# Design review: a nanobody against glycine cleavage system H protein

The target is glycine cleavage system H protein from *Limosilactobacillus*.

Target sequence: MRELANPWHQEYQGRVVVLSLTTEAQRILGPVEYWDLPEVGAKVVSNQPLIVVMAKWRYTDLTLPVNGTVVARNPRAVGWAERGATDWILRIECN

Starting nanobody, numbered sequentially along the chain: QVQLVESGGGLVQAGGSLRLSCAASGFTLSNYPVAWFRRAPGKEREFVAAILRPLDITYYADSVKGRFTISRDHAKNTVSLQMNSLRPEDTAVYYCAAGRDVSLDDFDEDDMDYWGQGTRVTVSA

Predicted complex (target, then binder):
């Protein structure tokens, strides 16, 4: 199995980054079934595996690509994920 | 340091039961996917069962489905494998393993980061 490297697509609006899965990450994982995401208000650091994803082909921890504070979570991706919840997952206000 | 220690192995007659336990020191086992693997004499190590987090969803090799049950005890920081209806072909050394990144279609032993030393199970005809 190929290790997930750089699974995050990042779109910046000022200090806020919007995170979604890259196409390659989606292919490796398969349809995501469950997300364990940090809560809104949580402080996050890029070297900690703070996210659990359970998908059709793979279970893994993901690290975040930035340090900051979680300002939003896609409600369709919290817990048992709805299909199509790959358009965005988290918004993080960067340090 | 991180250690995994298996216990509960032994000799049992076919049709019997054993309960294996995996205890962790140096880390919280409920924060990891945990799997049992086994190695029969002269064979390569093979997947037996896994329990994921945070929902404790379980997976089993086809050869043990309906006979084996993997479970967690969060209070004791252990994972157990209840083995019922044992057969001589279940004879093996059983290993507890933990890892953070696990293939769900073939449960590759190379995905595991930590291993116990194993506990021997012998099932006599």

All structures and binding effects here are computed, not measured.

## 1. L55I

Binder L55, in CDR2, rests against target Y34 and W80. With isoleucine there, predicted binding is stronger, and this variant becomes the working design.

I55 keeps both contacts and adds target M54, which binder I57 releases. Binder P54 also gains target D36 and V52, so the β-branched side chain may help by letting the loop settle differently.

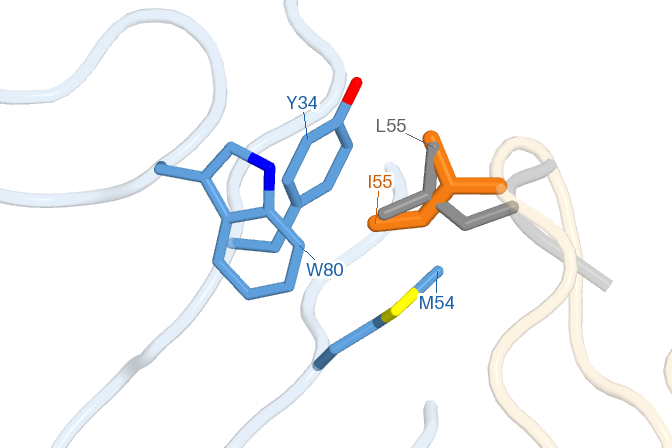
L55I beside target Y34, M54 and W80, with the old side chain gray, the new one orange and target residues blue. Here and below, any dashes link polar atoms that lie close in one sampled model; some don't hold up in repeat predictions, and the text doesn't count them.

## 2. S103D

In CDR3, binder S103 only grazes target W57 and R58. Aspartate leaves predicted binding essentially unchanged and is not kept.

D103 stays peripheral, brushing target M1 and W57. Binder D101 and D111 gain contacts, but D111 loses its salt bridge to target R58, and these shifts may cancel.

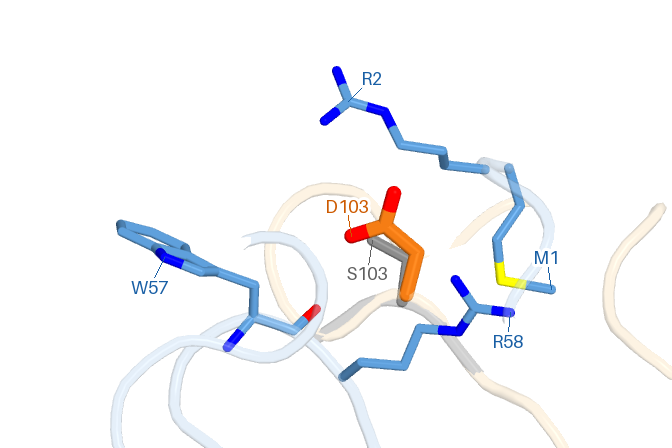
S103D with target M1, R2, W57 and R58.

## 3. L52Y

Binder L52, in CDR2, lies against target M54 and Y59. Tyrosine makes predicted binding much weaker, so leucine stays.

Y52 retains target Y59, but both it and binder I55 lose target M54. The larger, more polar side chain probably fits poorly in this hydrophobic patch.

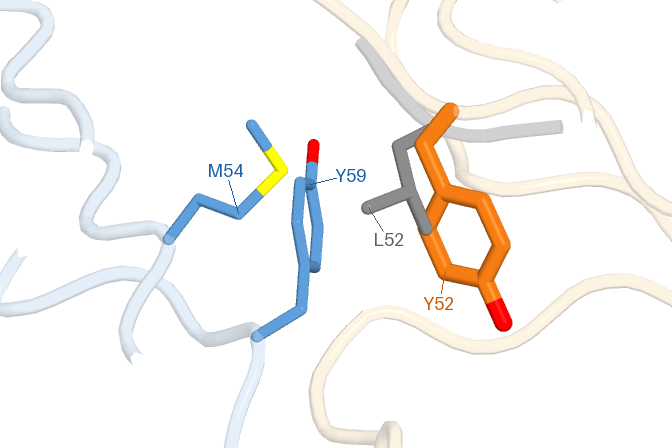
L52Y with target M54 and Y59.

## 4. P33W

Tryptophan replaces binder P33, a CDR1 residue in contact with target Y59. Predicted binding is far weaker, and the edit is dropped.

The variant has no reliably predicted placement on the target. An indole may be too large for the space that proline fills.

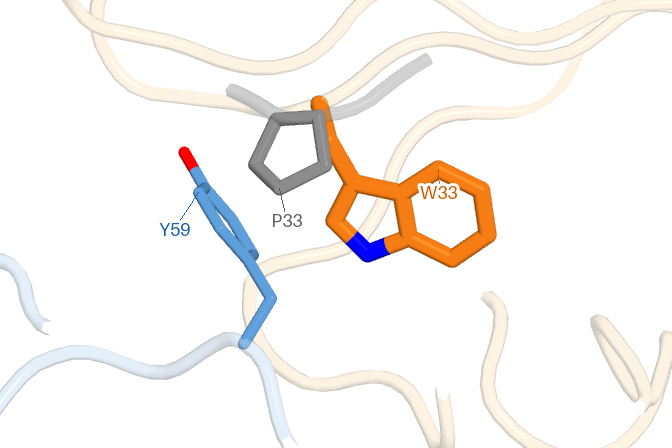
P33W beside target Y59.

## 5. R53I and V102R

Binder R53, in CDR2, leans on target Y59 and hydrogen-bonds to it through its own backbone, while binder V102, in CDR3, pairs with that tyrosine's backbone. Changing them to isoleucine and arginine, respectively, weakens predicted binding sharply. Neither edit is kept.

No dependable bound structure emerges, and this variant alone cannot separate the two effects.

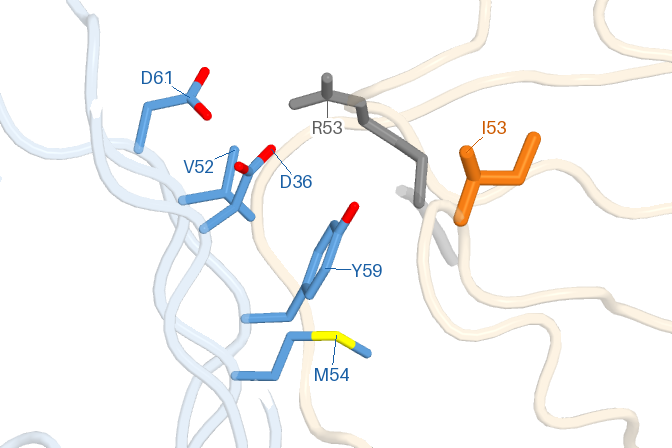
R53I with target D36, V52, M54, Y59 and D61.

## 6. I55G

Glycine removes the binder I55 side chain, which touches target Y34, M54 and W80. Predicted binding holds about level, and the working design retains isoleucine.

G55 only skims target W80. Binder R53 trades its hydrogen bond to target Y59 for a salt bridge to target D36, and binder P54 shifts onto target M54 and Y59. This rearrangement may compensate, or the earlier gain may have come mostly from removing leucine.

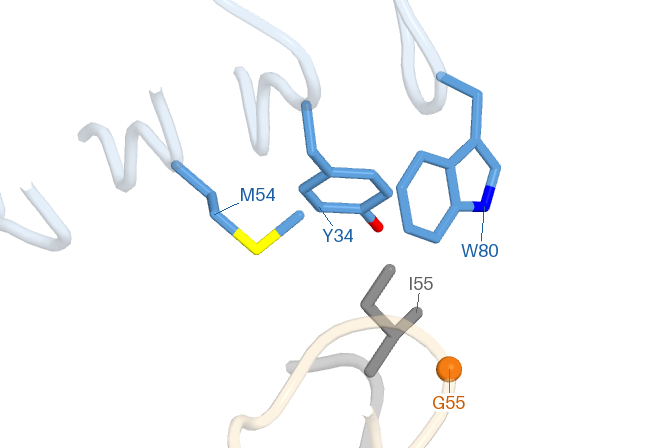
I55G with target Y34, M54 and W80.

## 7. P33F and L104F

Binder P33 contacts target Y59. Binder L104, in CDR3, lies along target W57, R58 and Y59, sharing a backbone hydrogen bond with W57. With phenylalanine at both positions, predicted binding is weaker, and the pair is set aside.

Both rings preserve the old contacts, and F104 adds target M54. Among other shifts, binder R53 gains a salt bridge and binder D111 loses one. Crowding is plausible, but neither edit can be singled out.

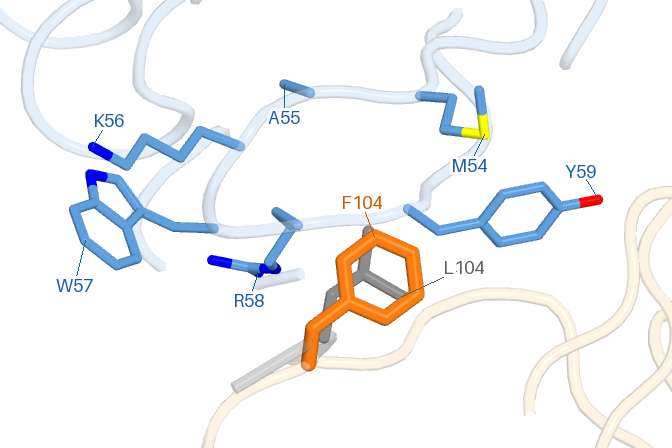
L104F with target M54, W57, R58 and Y59.

## 8. R53W and D101M

Tryptophan replaces binder R53, which touches target Y59. Methionine replaces binder D101, a CDR3 residue that forms a salt bridge with target R58 and touches target T60. The result is weaker predicted binding, so neither is carried forward.

W53 keeps the backbone hydrogen bond and meets target V52, while M101 touches target E3 and T60. Target R58 loses its salt bridges to binder positions 101 and 111, a likely cost, although the tryptophan may also contribute.

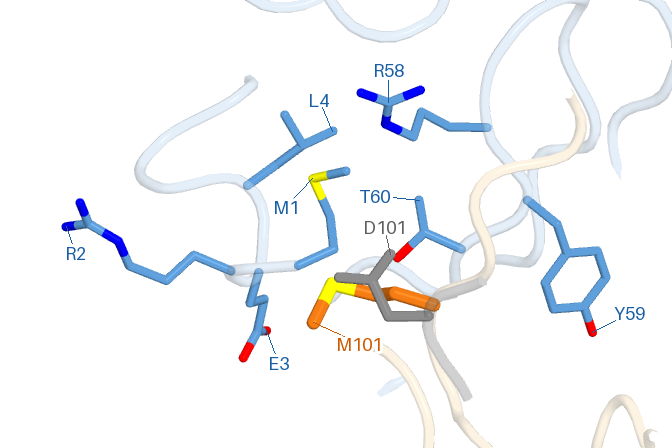
D101M with target E3, R58 and T60.

## 9. V102Y

Binder V102 pairs with target Y59 backbone to backbone. Predicted binding weakens with tyrosine in its place, and the edit is discarded.

Y102 keeps the pairing and adds packing against target Y59, while binder D111 loses its salt bridge to target R58. The polar hydroxyl may be poorly accommodated.

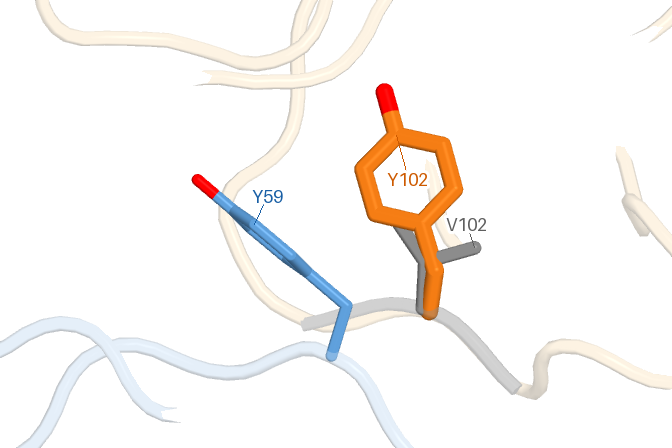
V102Y beside target Y59.

## 10. V102I

The same binder valine, backbone-paired with target Y59, now becomes isoleucine. This gives stronger predicted binding, and I102 joins the working design.

The pairing persists, and binder D101 gains a hydrogen bond to target T60. Isoleucine keeps valine's strand-favoring branch while adding nonpolar surface, which may steady CDR3 along the target strand.

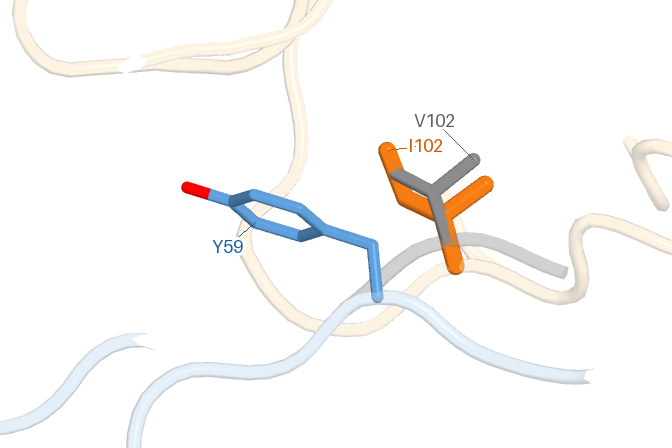
V102I beside target Y59.

## 11. I102R

Arginine replaces binder I102, the backbone partner of target Y59. Predicted binding becomes much weaker, so isoleucine remains.

The complex cannot be modelled with confidence. A long, charged side chain seems unsuited here, perhaps because target R58 is nearby. This arginine could also account for the loss in variant 5.

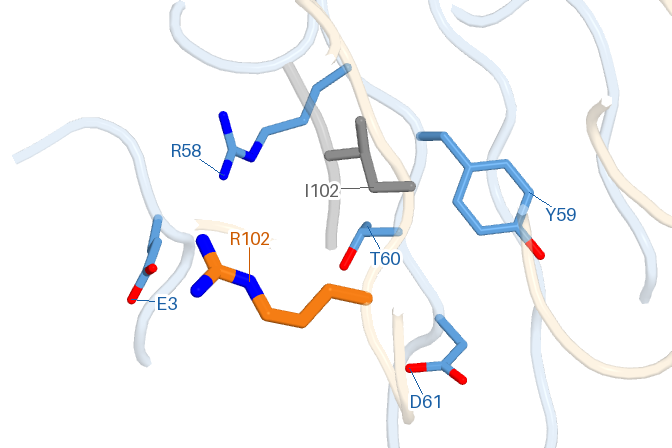
I102R laid onto the working design's pose, with target E3, R58, Y59, T60 and D61.

## 12. P54V

Binder P54, in CDR2, nestles against target Y34, D36 and V52. Valine yields weaker predicted binding and is not adopted.

V54 touches the same residues, but binder R53 loses its backbone hydrogen bond to target Y59. Proline's ring probably holds the loop in a shape that supports this bond.

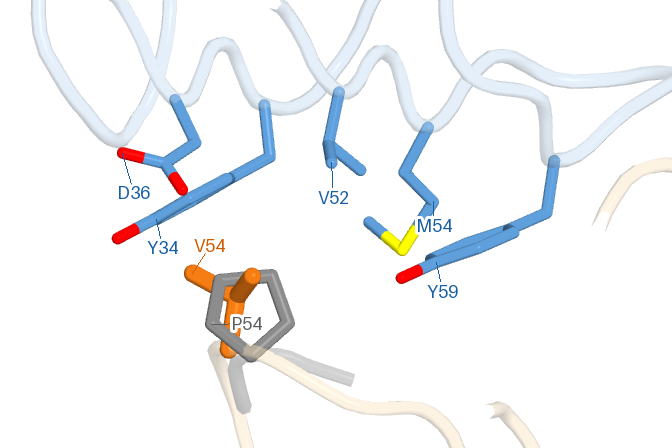
P54V with target Y34, D36, V52 and Y59.

## 13. L52W and D105F

Binder L52, seated against target M54 and Y59, becomes tryptophan. Binder D105, in CDR3 at the fringe of target W57, becomes phenylalanine. Together they leave predicted binding far weaker, and both are dropped.

There is no trustworthy pose to inspect. The L52Y result makes bulk at position 52 a suspect, but D105F is not tested alone.

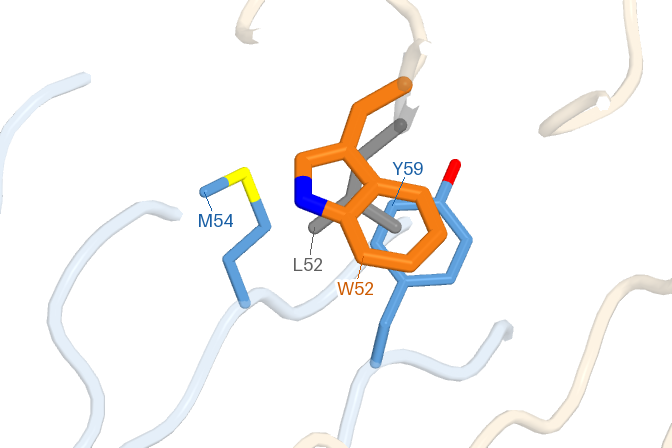
L52W with target M54 and Y59.

## 14. D101N

Binder D101 forms a salt bridge with target R58 and both touches and hydrogen-bonds to target T60. Neutral asparagine makes little difference to predicted binding, and aspartate stays.

N101 hydrogen-bonds to target R58 and the backbone of target R2, and still touches T60. These polar contacts appear to substitute for the charge pair.

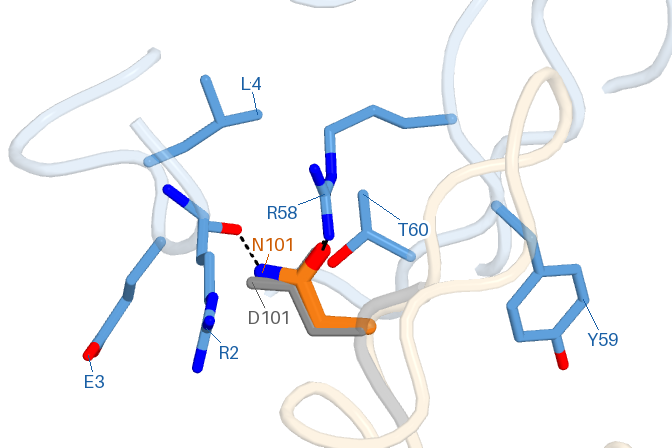
D101N with target R2, R58 and T60.

## 15. I102F

Phenylalanine takes the place of binder I102, which pairs with the backbone of target Y59. Predicted binding is about the same, leaving the working design as it is.

F102 keeps the pairing and also packs against that tyrosine. A ring evidently can fit, suggesting that the hydroxyl, more than size, is the difficulty in V102Y.

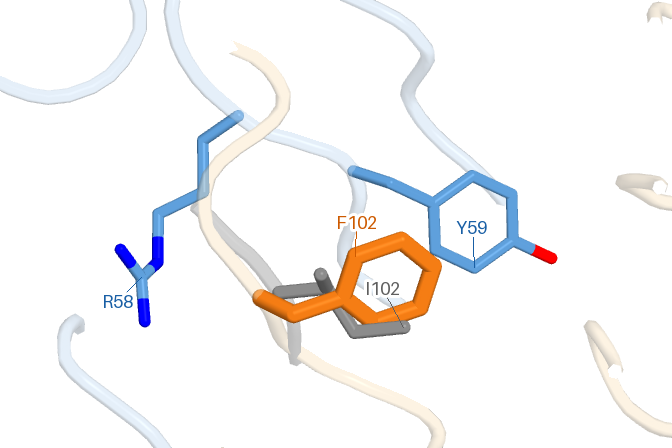
I102F with target R58 and Y59.

## 16. R53F and I57R

Binder R53, with its packing and backbone hydrogen bond to target Y59, becomes phenylalanine. Binder I57, in CDR2 and only lightly touching target M54 and W80, becomes arginine. Predicted binding is stronger, and both edits enter the working design.

F53 keeps only the hydrogen bond, while R57 forms a salt bridge with target E33. Binder P54 loses target V52, and binder D111 loses its bridge to target R58. The new charge pair plausibly helps, but neither edit is isolated, so the gain belongs to the two together.

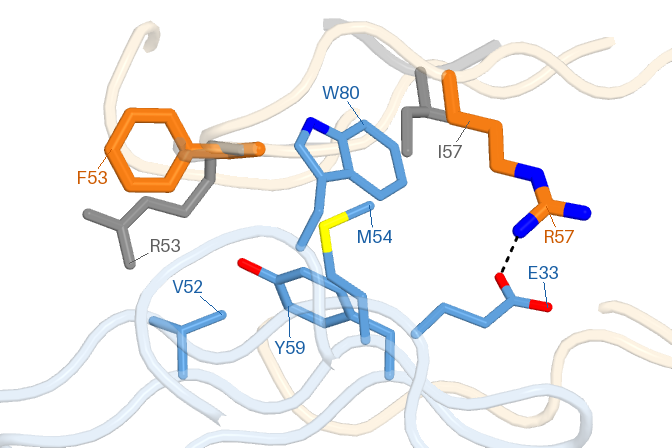
R53F and I57R with target E33, V52, M54, Y59 and W80.

## The resulting design

The best design overall is variant 16, carrying R53F, L55I, I57R and V102I. Its predicted binding is far stronger than the starting nanobody's, and its interface is modelled with confidence.

Final sequence: QVQLVESGGGLVQAGGSLRLSCAASGFTLSNYPVAWFRRAPGKEREFVAAILFPIDRTYYADSVKGRFTISRDHAKNTVSLQMNSLRPEDTAVYYCAAGRDISLDDFDEDDMDYWGQGTRVTVSA

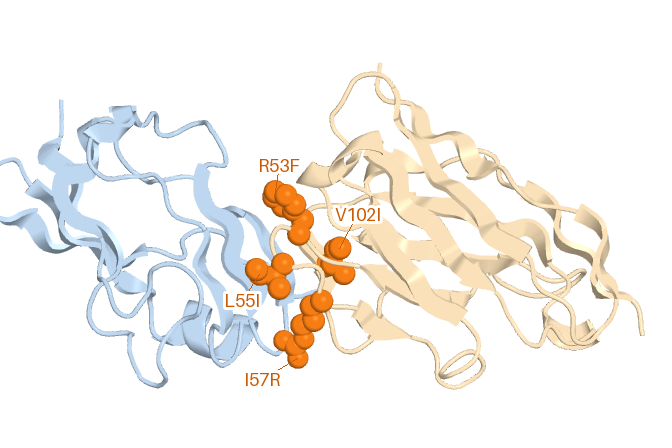
The whole final complex, with the target pale blue, the binder pale orange and side chains that differ from the start as orange spheres.

## What this target wants from a binder

The predictions favor a CDR3 whose backbone at R100, I102 and L104 pairs with target D61, Y59 and W57. Binder position 102 does best with isoleucine or phenylalanine, nonpolar residues larger than valine. Position 101 suits a small polar partner for target R58, either aspartate or asparagine.

Around target M54 and Y59, they favor compact nonpolar binder residues, P33 and L52, with P54 apparently shaping CDR2. Position 55 prefers isoleucine to leucine but tolerates glycine. Binder F53 and R57 are favored as a pair, with the arginine reaching target E33.

They argue against tyrosine at binder position 52, tryptophan at 33, valine at 54, and arginine or tyrosine at 102. Extra contacts alone are a poor guide, since several variants gain them while predicted binding weakens.